Scientist: This site on the tellurite resistance protein TerB mixes hydrophobic helix surfaces with charged side chains and loops. How can a minibinder cover the greasy parts while satisfying the charges?

The target is: MDRRRSIHVMANNNDSGLRPQEVEVFARGLWYLATIDGEAEAREQALIREFLDEANSDLKWEEVTRGDFAPIEAATVLETTFLRRIFMKVAVALVHADGVYTDNERTAIGEFADVFGMSNADFGVIEQEGKRVGLATE

The starting binder is: DEKEEIVERMLQALMLMLRLAARISRRPTPEELEILFRAFWSMKEDLLEEIRDSGILSPREFEEFEEYLRKRMIEMIREFEEEAERERRRR

Predicted complex (target, then binder):
Amino acid sequence: MDRRRSIHVMANNNDSGLRPQEVEVFARGLWYLATIDGEAEAREQALIREFLDEANSDLKWEEVTRGDFAPIEAATVLETTFLRRIFMKVAVALVHADGVYTDNERTAIGEFADVFGMSNADFGVIEQEGKRVGLATE
Amino acid sequence: DEKEEIVERMLQALMLMLRLAARISRRPTPEELEILFRAFWSMKEDLLEEIRDSGILSPREFEEFEEYLRKRMIEMIREFEEEAERERRRR
Repeated sequence: MDRRRSIHVMANNNDSGLRPQEVEVFARGLWYLATIDGEAEAREQALIREFLDEANSDLKWEEVTRGDFAPIEAATVLETTFLRRIFMKVAVALVHADGVYTDNERTAIGEFADVFGMSNADFGVIEQEGKRVGLATE
Repeated sequence: DEKEEIVERMLQALMLMLRLAARISRRPTPEELEILFRAFWSMKEDLLEEIRDSGILSPREFEEFEEYLRKRMIEMIREFEEEAERERRRR
């Protein structure tokens, strides 16, 4: 197998693959969802902290938890369908982490789907997939 | 040059999500492992679809990338299973 044009350099790269702004909107978007029904649960906070750690982010928790985030901000930063879909899958998994998926949480995730320009069919598939991941990450 | 950077960034973002899932999935049952592996394959398909639709890679480059990614996914799943077995023995 010829590897000269392969992206083998990526296997040795320690970068997260996300720009700092992308890391920020991921973390803040997840926090927005985690707090939609009040205080974020410990598991939701832990997931967000683990994400920041894996991303090698120096983003301060105070910036993550600032209360001025709106879903449209994610759409202006996450420009690819891949990143938008990954965010949606992580978001659905996050809200299922405690085993309760509320109408407020579904509505909030739907706001992200709307600003991302996702069809109802695509949202439904992602919702089902993310539900399975959330149950597995207990 | 620029296309390689874009593909590399997307691949690293996928790998970040896989590493995150590995860190937070403590002591999964065999059923939970199967669910996680399906989710990993789904995310891989999302990446491949994005790269395919973008036209960044030639058809030959895409086939090479797809095979590379498949091998990496198998390696990550195997590592995941080994860690899960290690945790099971600690019980």

Colleague: We can compare candidates with the best design so far, the reference, mutating only the binder. All structures and outcomes here come from computation, with no measurement behind them.

Scientist: Take Leu14 to Ala with Met43 to Ala. Leu14 grazes the target's Phe82, and Met43 rests against its Ile86 and Lys89.

Colleague: The pair is predicted to destabilize the complex greatly, leaving no reliable pose. Lost hydrophobic bulk is a plausible cause, though neither mutation is isolated.

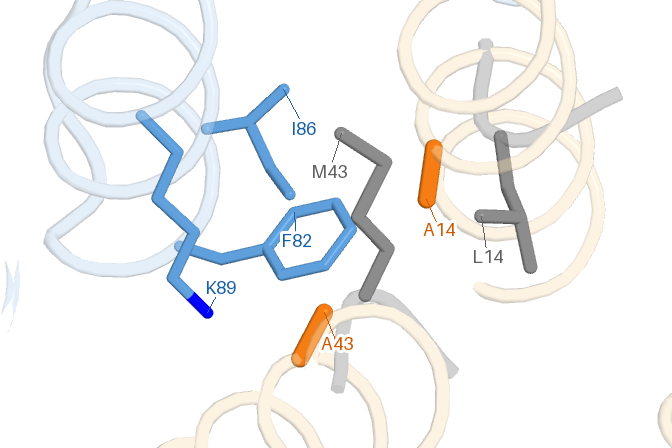
Leu14 to Ala and Met43 to Ala near target Phe82, Ile86 and Lys89, with old side chains gray, new ones orange and target residues blue. These views use one predicted model apiece and draw its polar contacts as dashes; the text follows the consensus of the predictions, so the two can differ.

Scientist: What about Gln12 to Arg? The glutamine hydrogen-bonds to the backbone of target Met10.

Colleague: That is expected to be a weaker binder. Arginine meets target Val9 and Gly17 and forms a salt bridge with Asp15, but the hydrogen bond goes, as does nearby packing on target Met10 and Leu18. The exchange apparently costs more than it returns.

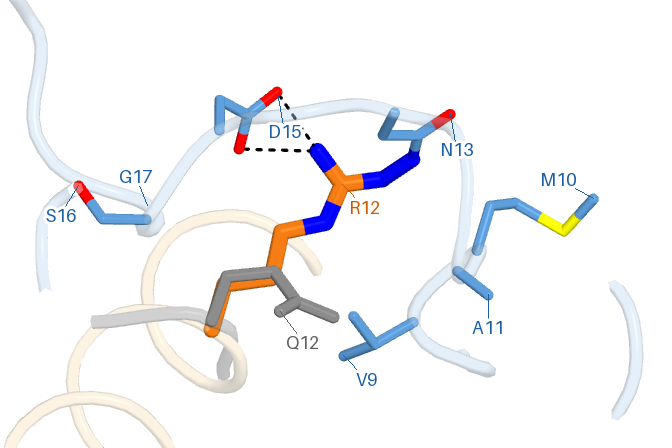
Gln12 to Arg beside target Val9, Met10, Asp15 and Gly17.

Scientist: And Ile35 to Arg, where isoleucine lies against target Arg132 and Ala136?

Colleague: It is predicted to destabilize the complex severely, and no dependable pose emerges. Putting a positive charge on a hydrophobic contact beside Arg132 probably causes repulsion.

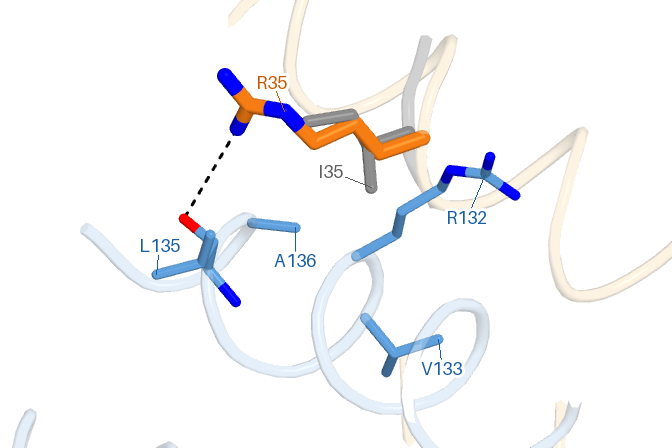
Ile35 to Arg near target Arg132 and Ala136.

Scientist: Consider Arg9 to Gln with Asp46 to Glu. Arg9 touches target Gly17 and Arg19 and pairs with Glu22. Asp46 touches target Phe82 and forms salt bridges with Arg85 and Lys89.

Colleague: A much weaker binder is expected, with its placement uncertain. Either mutation could disturb a salt bridge, one by removing charge and the other by moving it.

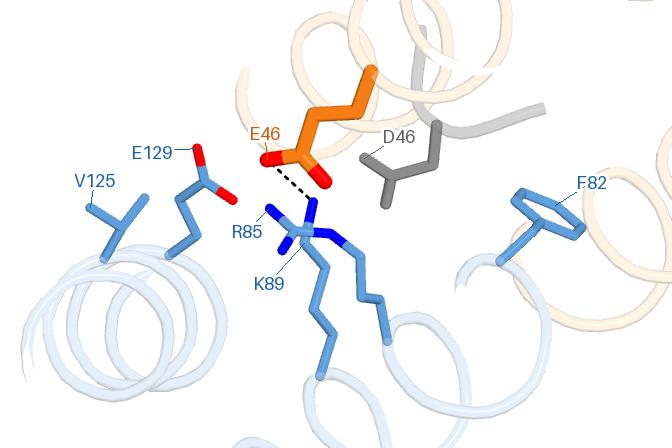
Asp46 to Glu near target Phe82, Arg85 and Lys89.

Scientist: Then Asp46 to Glu alone, at those same salt bridges?

Colleague: This too is predicted to destabilize the complex greatly, with no trustworthy pose, so it could account for the previous result. Glutamate keeps the charge, but its extra methylene may misplace the carboxylate relative to target Arg85 and Lys89.

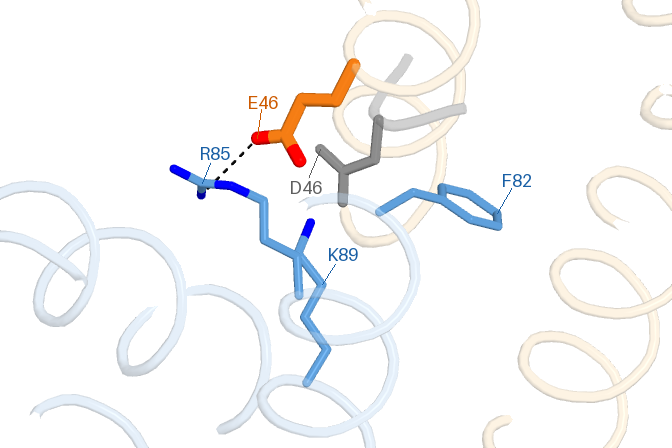
Asp46 to Glu with target Phe82, Arg85 and Lys89.

Scientist: How does Leu14 to Gly fare, given leucine's light contact with target Phe82?

Colleague: It is expected to be a far weaker binder, without a settled pose. That contact hardly explains so much. As with alanine, the lost bulk may have supported the binder's fold, and glycine also tends to loosen helices.

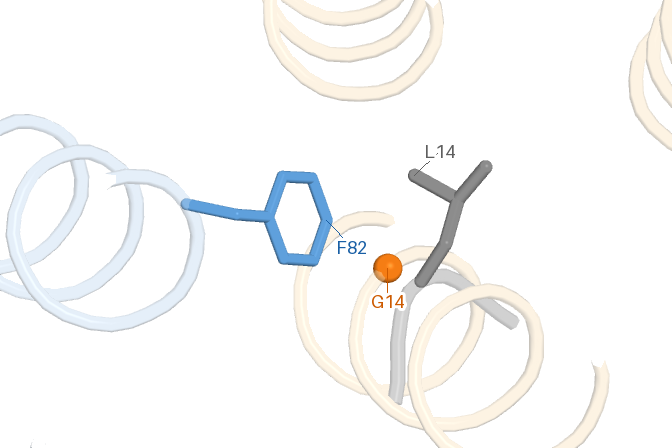
Leu14 to Gly beside target Phe82.

Scientist: Glu8 sits against target Met10. What does Glu8 to Met do?

Colleague: It is predicted to destabilize the complex sharply, and no reliable arrangement appears. Methionine might seem a natural partner for Met10, so the contact leaves this unexplained.

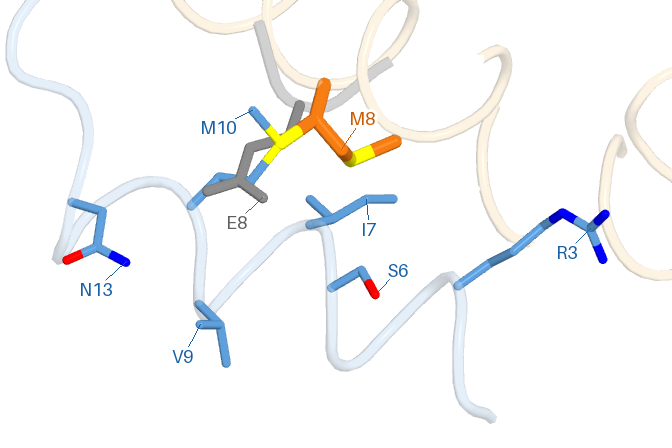
Glu8 to Met near target Ile7, Val9 and Met10.

Scientist: Suppose Glu8 to Lys comes with Arg9 to Met, changing the contacts with target Met10 and Glu22.

Colleague: Expect a much weaker binder, with no clear pose. One charge is reversed and a salt bridge partner is removed, and either could be responsible.

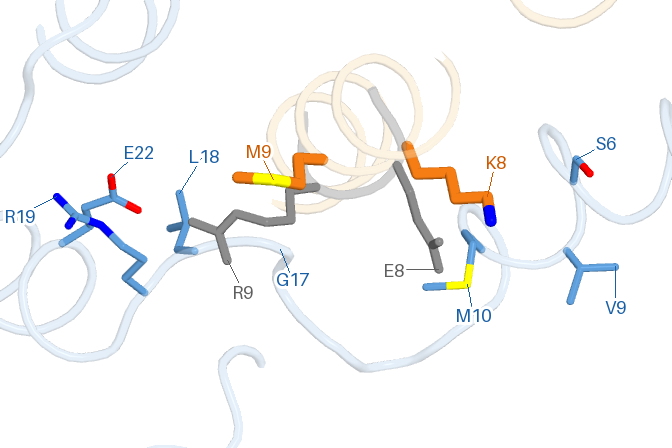
Glu8 to Lys and Arg9 to Met near target Met10, Arg19 and Glu22.

Scientist: On the binder's third helix, Phe65 packs against target Ile7. What about Phe65 to Gly?

Colleague: The mutation is predicted to destabilize the complex greatly, leaving the pose unresolved. Removing the ring probably costs both that contact and support within the binder.

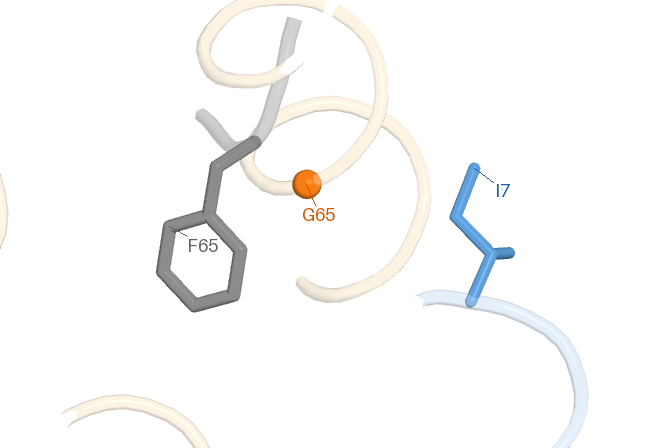
Phe65 to Gly beside target Ile7.

Scientist: And Tyr68 to Arg on that helix? Tyrosine only brushes target Ala11.

Colleague: Predicted stability is about unchanged, so the reference stays. Arginine finds no lasting partner, and binder Glu8 and Gln12 lose their contacts with target Met10. The position seems peripheral.

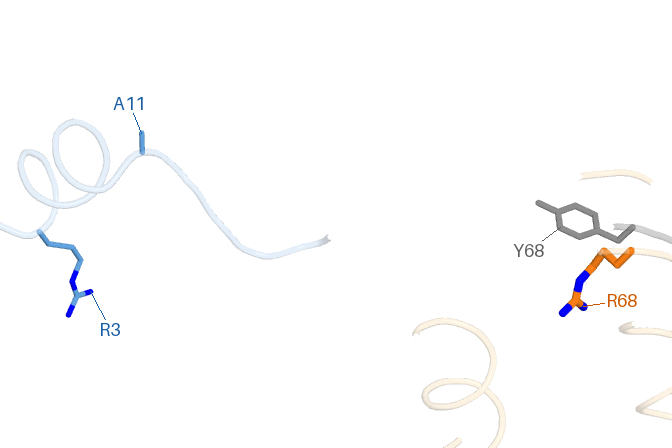
Tyr68 to Arg near target Arg3 and Ala11.

Scientist: What about Arg9 to Lys, at the salt bridge with target Glu22?

Colleague: That is expected to be a far weaker binder, with no convincing pose. Charge alone seems insufficient. Lysine, like glutamine and methionine, lacks arginine's guanidinium group, whose reach and hydrogen bonding may matter here.

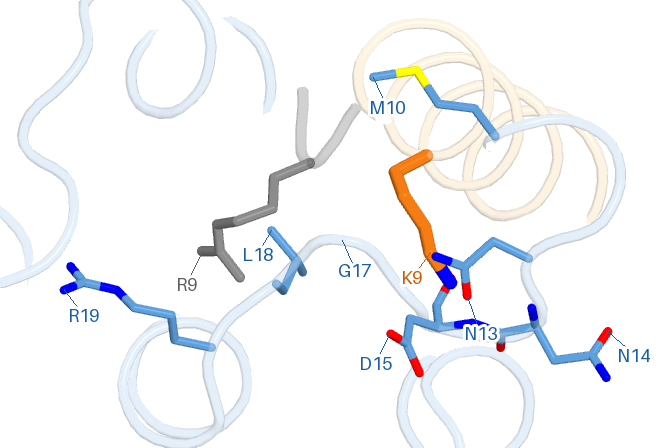
Arg9 to Lys, laid onto the reference pose, near target Asn14, Gly17 and Arg19.

Scientist: Take Ile35 to Val with Asp46 to Met, at the contacts with target Arg132 and Ala136, and with Arg85 and Lys89.

Colleague: Together they are predicted to destabilize the complex severely, and the placement is uncertain. Methionine cannot form aspartate's salt bridges, a likely cause, but valine's shorter reach could contribute.

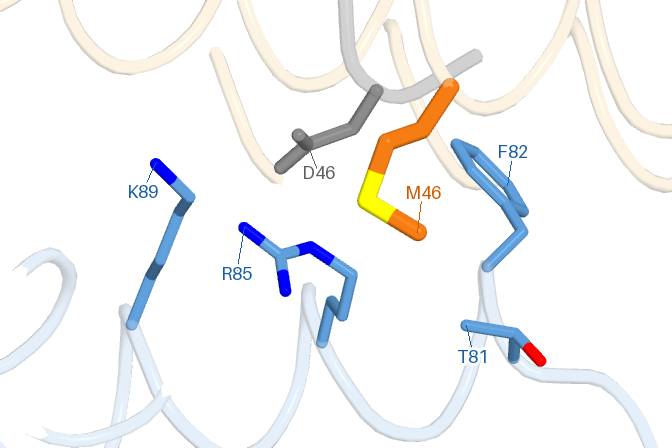
Asp46 to Met near target Phe82, Arg85 and Lys89.

Scientist: Ala21, on the first helix, has no consistent target contact. What does Ala21 to Val do?

Colleague: It is predicted to stabilize the complex greatly and becomes the reference. Valine just reaches target Val90 and Val133, and the pose shifts. Binder Leu14 now packs on target Phe82, Leu20 meets Val90, and Ile24 gains a backbone hydrogen bond with Arg43. Binder Arg9 moves away from the like-charged target Arg19, while binder Glu8 and Met10 lose packing. The gain probably comes from this reseating more than from valine's own contacts.

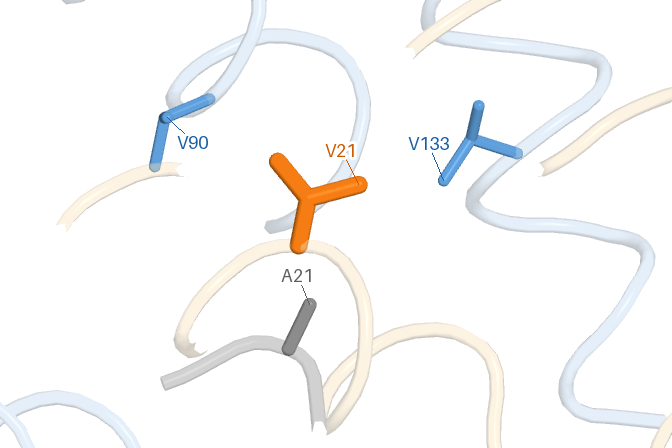
Ala21 to Val near target Val90 and Val133.

Scientist: With Val21 in place, what about Ser25 to Leu? Serine skims target Val133, Ala136 and Thr137.

Colleague: A weaker binder is expected, although leucine packs against Val133 and Ala136 and binder Glu8 regains target Met10. The contacts don't explain it, but the space may suit a smaller residue.

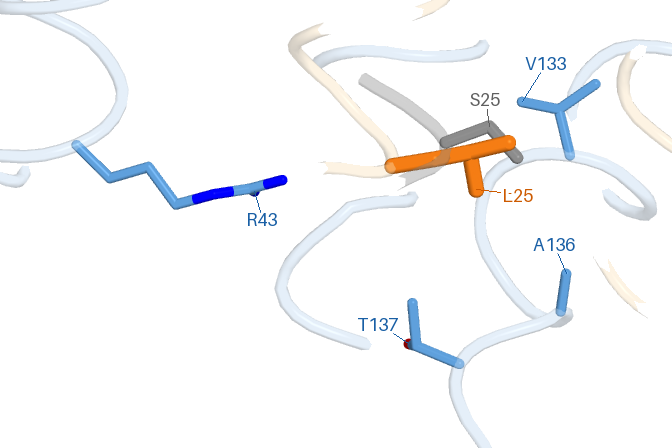
Ser25 to Leu near target Val133, Ala136 and Thr137.

Scientist: Consider Met17 to Leu with Glu50 to Tyr. Met17 contacts target Phe26, Phe51 and Ile86. Binder Glu50 touches target Thr80 and Phe82, hydrogen-bonding to the latter's backbone.

Colleague: This candidate is expected to be a stronger binder, and both mutations join the reference. Leucine keeps Phe26 and Ile86 but loses Phe51. Tyrosine keeps the packing without the hydrogen bond, and binder Ile35 gains contact with target Ala136. A less flexible leucine or an aromatic partner for Phe82 could help, but neither can be credited alone.

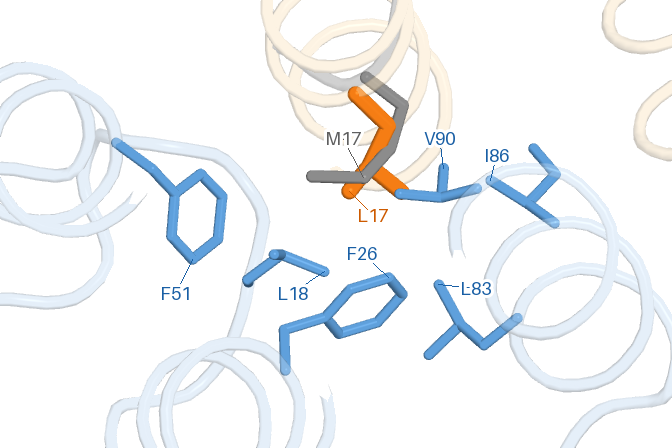
Met17 to Leu among target Phe26, Phe51 and Ile86.

Scientist: And Pro59 to Glu? The proline, on the third helix, has no steady target partner.

Colleague: Predicted stability stays about level, and the mutation is not kept. Glutamate also stays clear of the target, which probably explains it. Binder Ala13 gains a backbone hydrogen bond with target Ser16, while Ile35 loses Ala136.

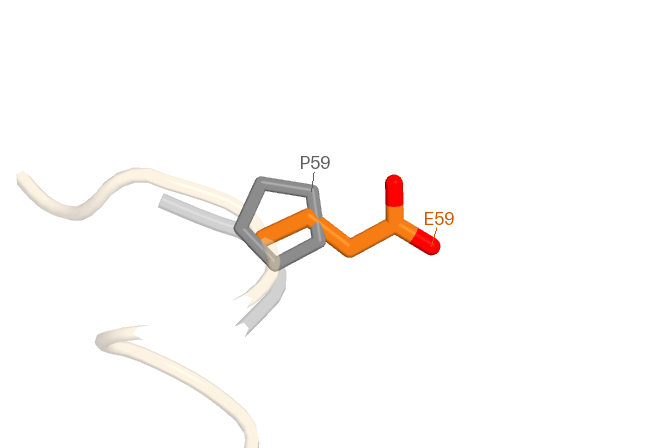
Pro59 to Glu, with no target residue close enough to draw.

Scientist: What about Ala39 to His, where alanine rests against target Glu129?

Colleague: It is predicted to destabilize the complex. Histidine adds target Lys89 and Val133, and binder Ala13 and Leu17 gain contacts, but Ile35 loses target Ala136. The ring may crowd this part of the interface.

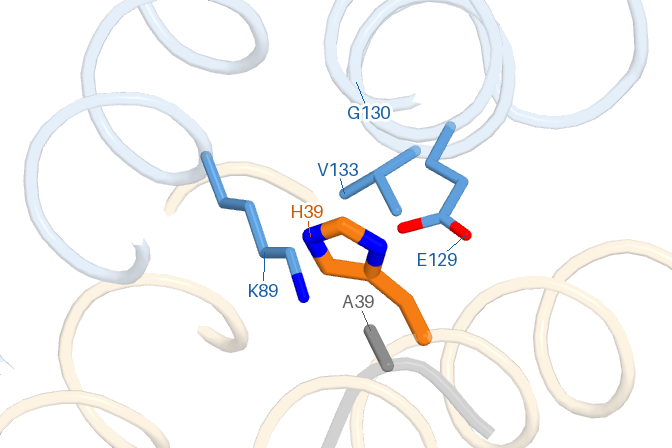
Ala39 to His near target Lys89, Glu129 and Val133.

Scientist: Which design comes out best?

Colleague: The one combining Ala21 to Val, Met17 to Leu and Glu50 to Tyr. Its modelled interface is confident, and it is expected to be a much stronger binder than the start.

Its sequence is: DEKEEIVERMLQALMLLLRLVARISRRPTPEELEILFRAFWSMKEDLLEYIRDSGILSPREFEEFEEYLRKRMIEMIREFEEEAERERRRR

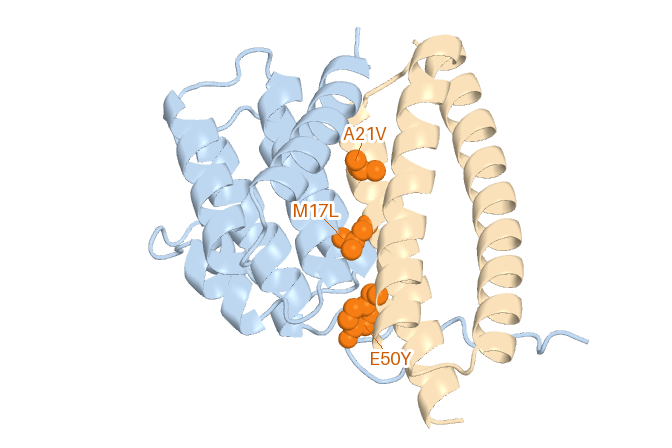
The final complex, with the target pale blue, the binder pale orange and the mutated side chains as orange spheres.

Scientist: So what does this target want?

Colleague: The predictions favor a hydrophobic center. Binder Leu16, Leu17, Leu20 and Ile24 cover target Phe26, Leu47, Phe51, Ile86 and Val90, with valine preferred over alanine at 21. Binder Leu14, Leu47 and Tyr50 meet target Phe82, Met43 meets Ile86, and Ile35 lies against Arg132 and Ala136.

Around that center, they favor precisely shaped polar side chains: binder Asp46 for target Arg85 and Lys89, and arginine at 9, which now hydrogen-bonds to the backbone of target Asn14. Binder Arg19 and Arg23 pair with target Glu54, though neither is varied here.

They favor keeping binder Glu8 and Gln12, and avoiding glycine at 14 or 65, positive charge at 35 and bulk at 25 or 39. Even swaps that preserve charge at 9 or 46 are predicted to weaken binding greatly.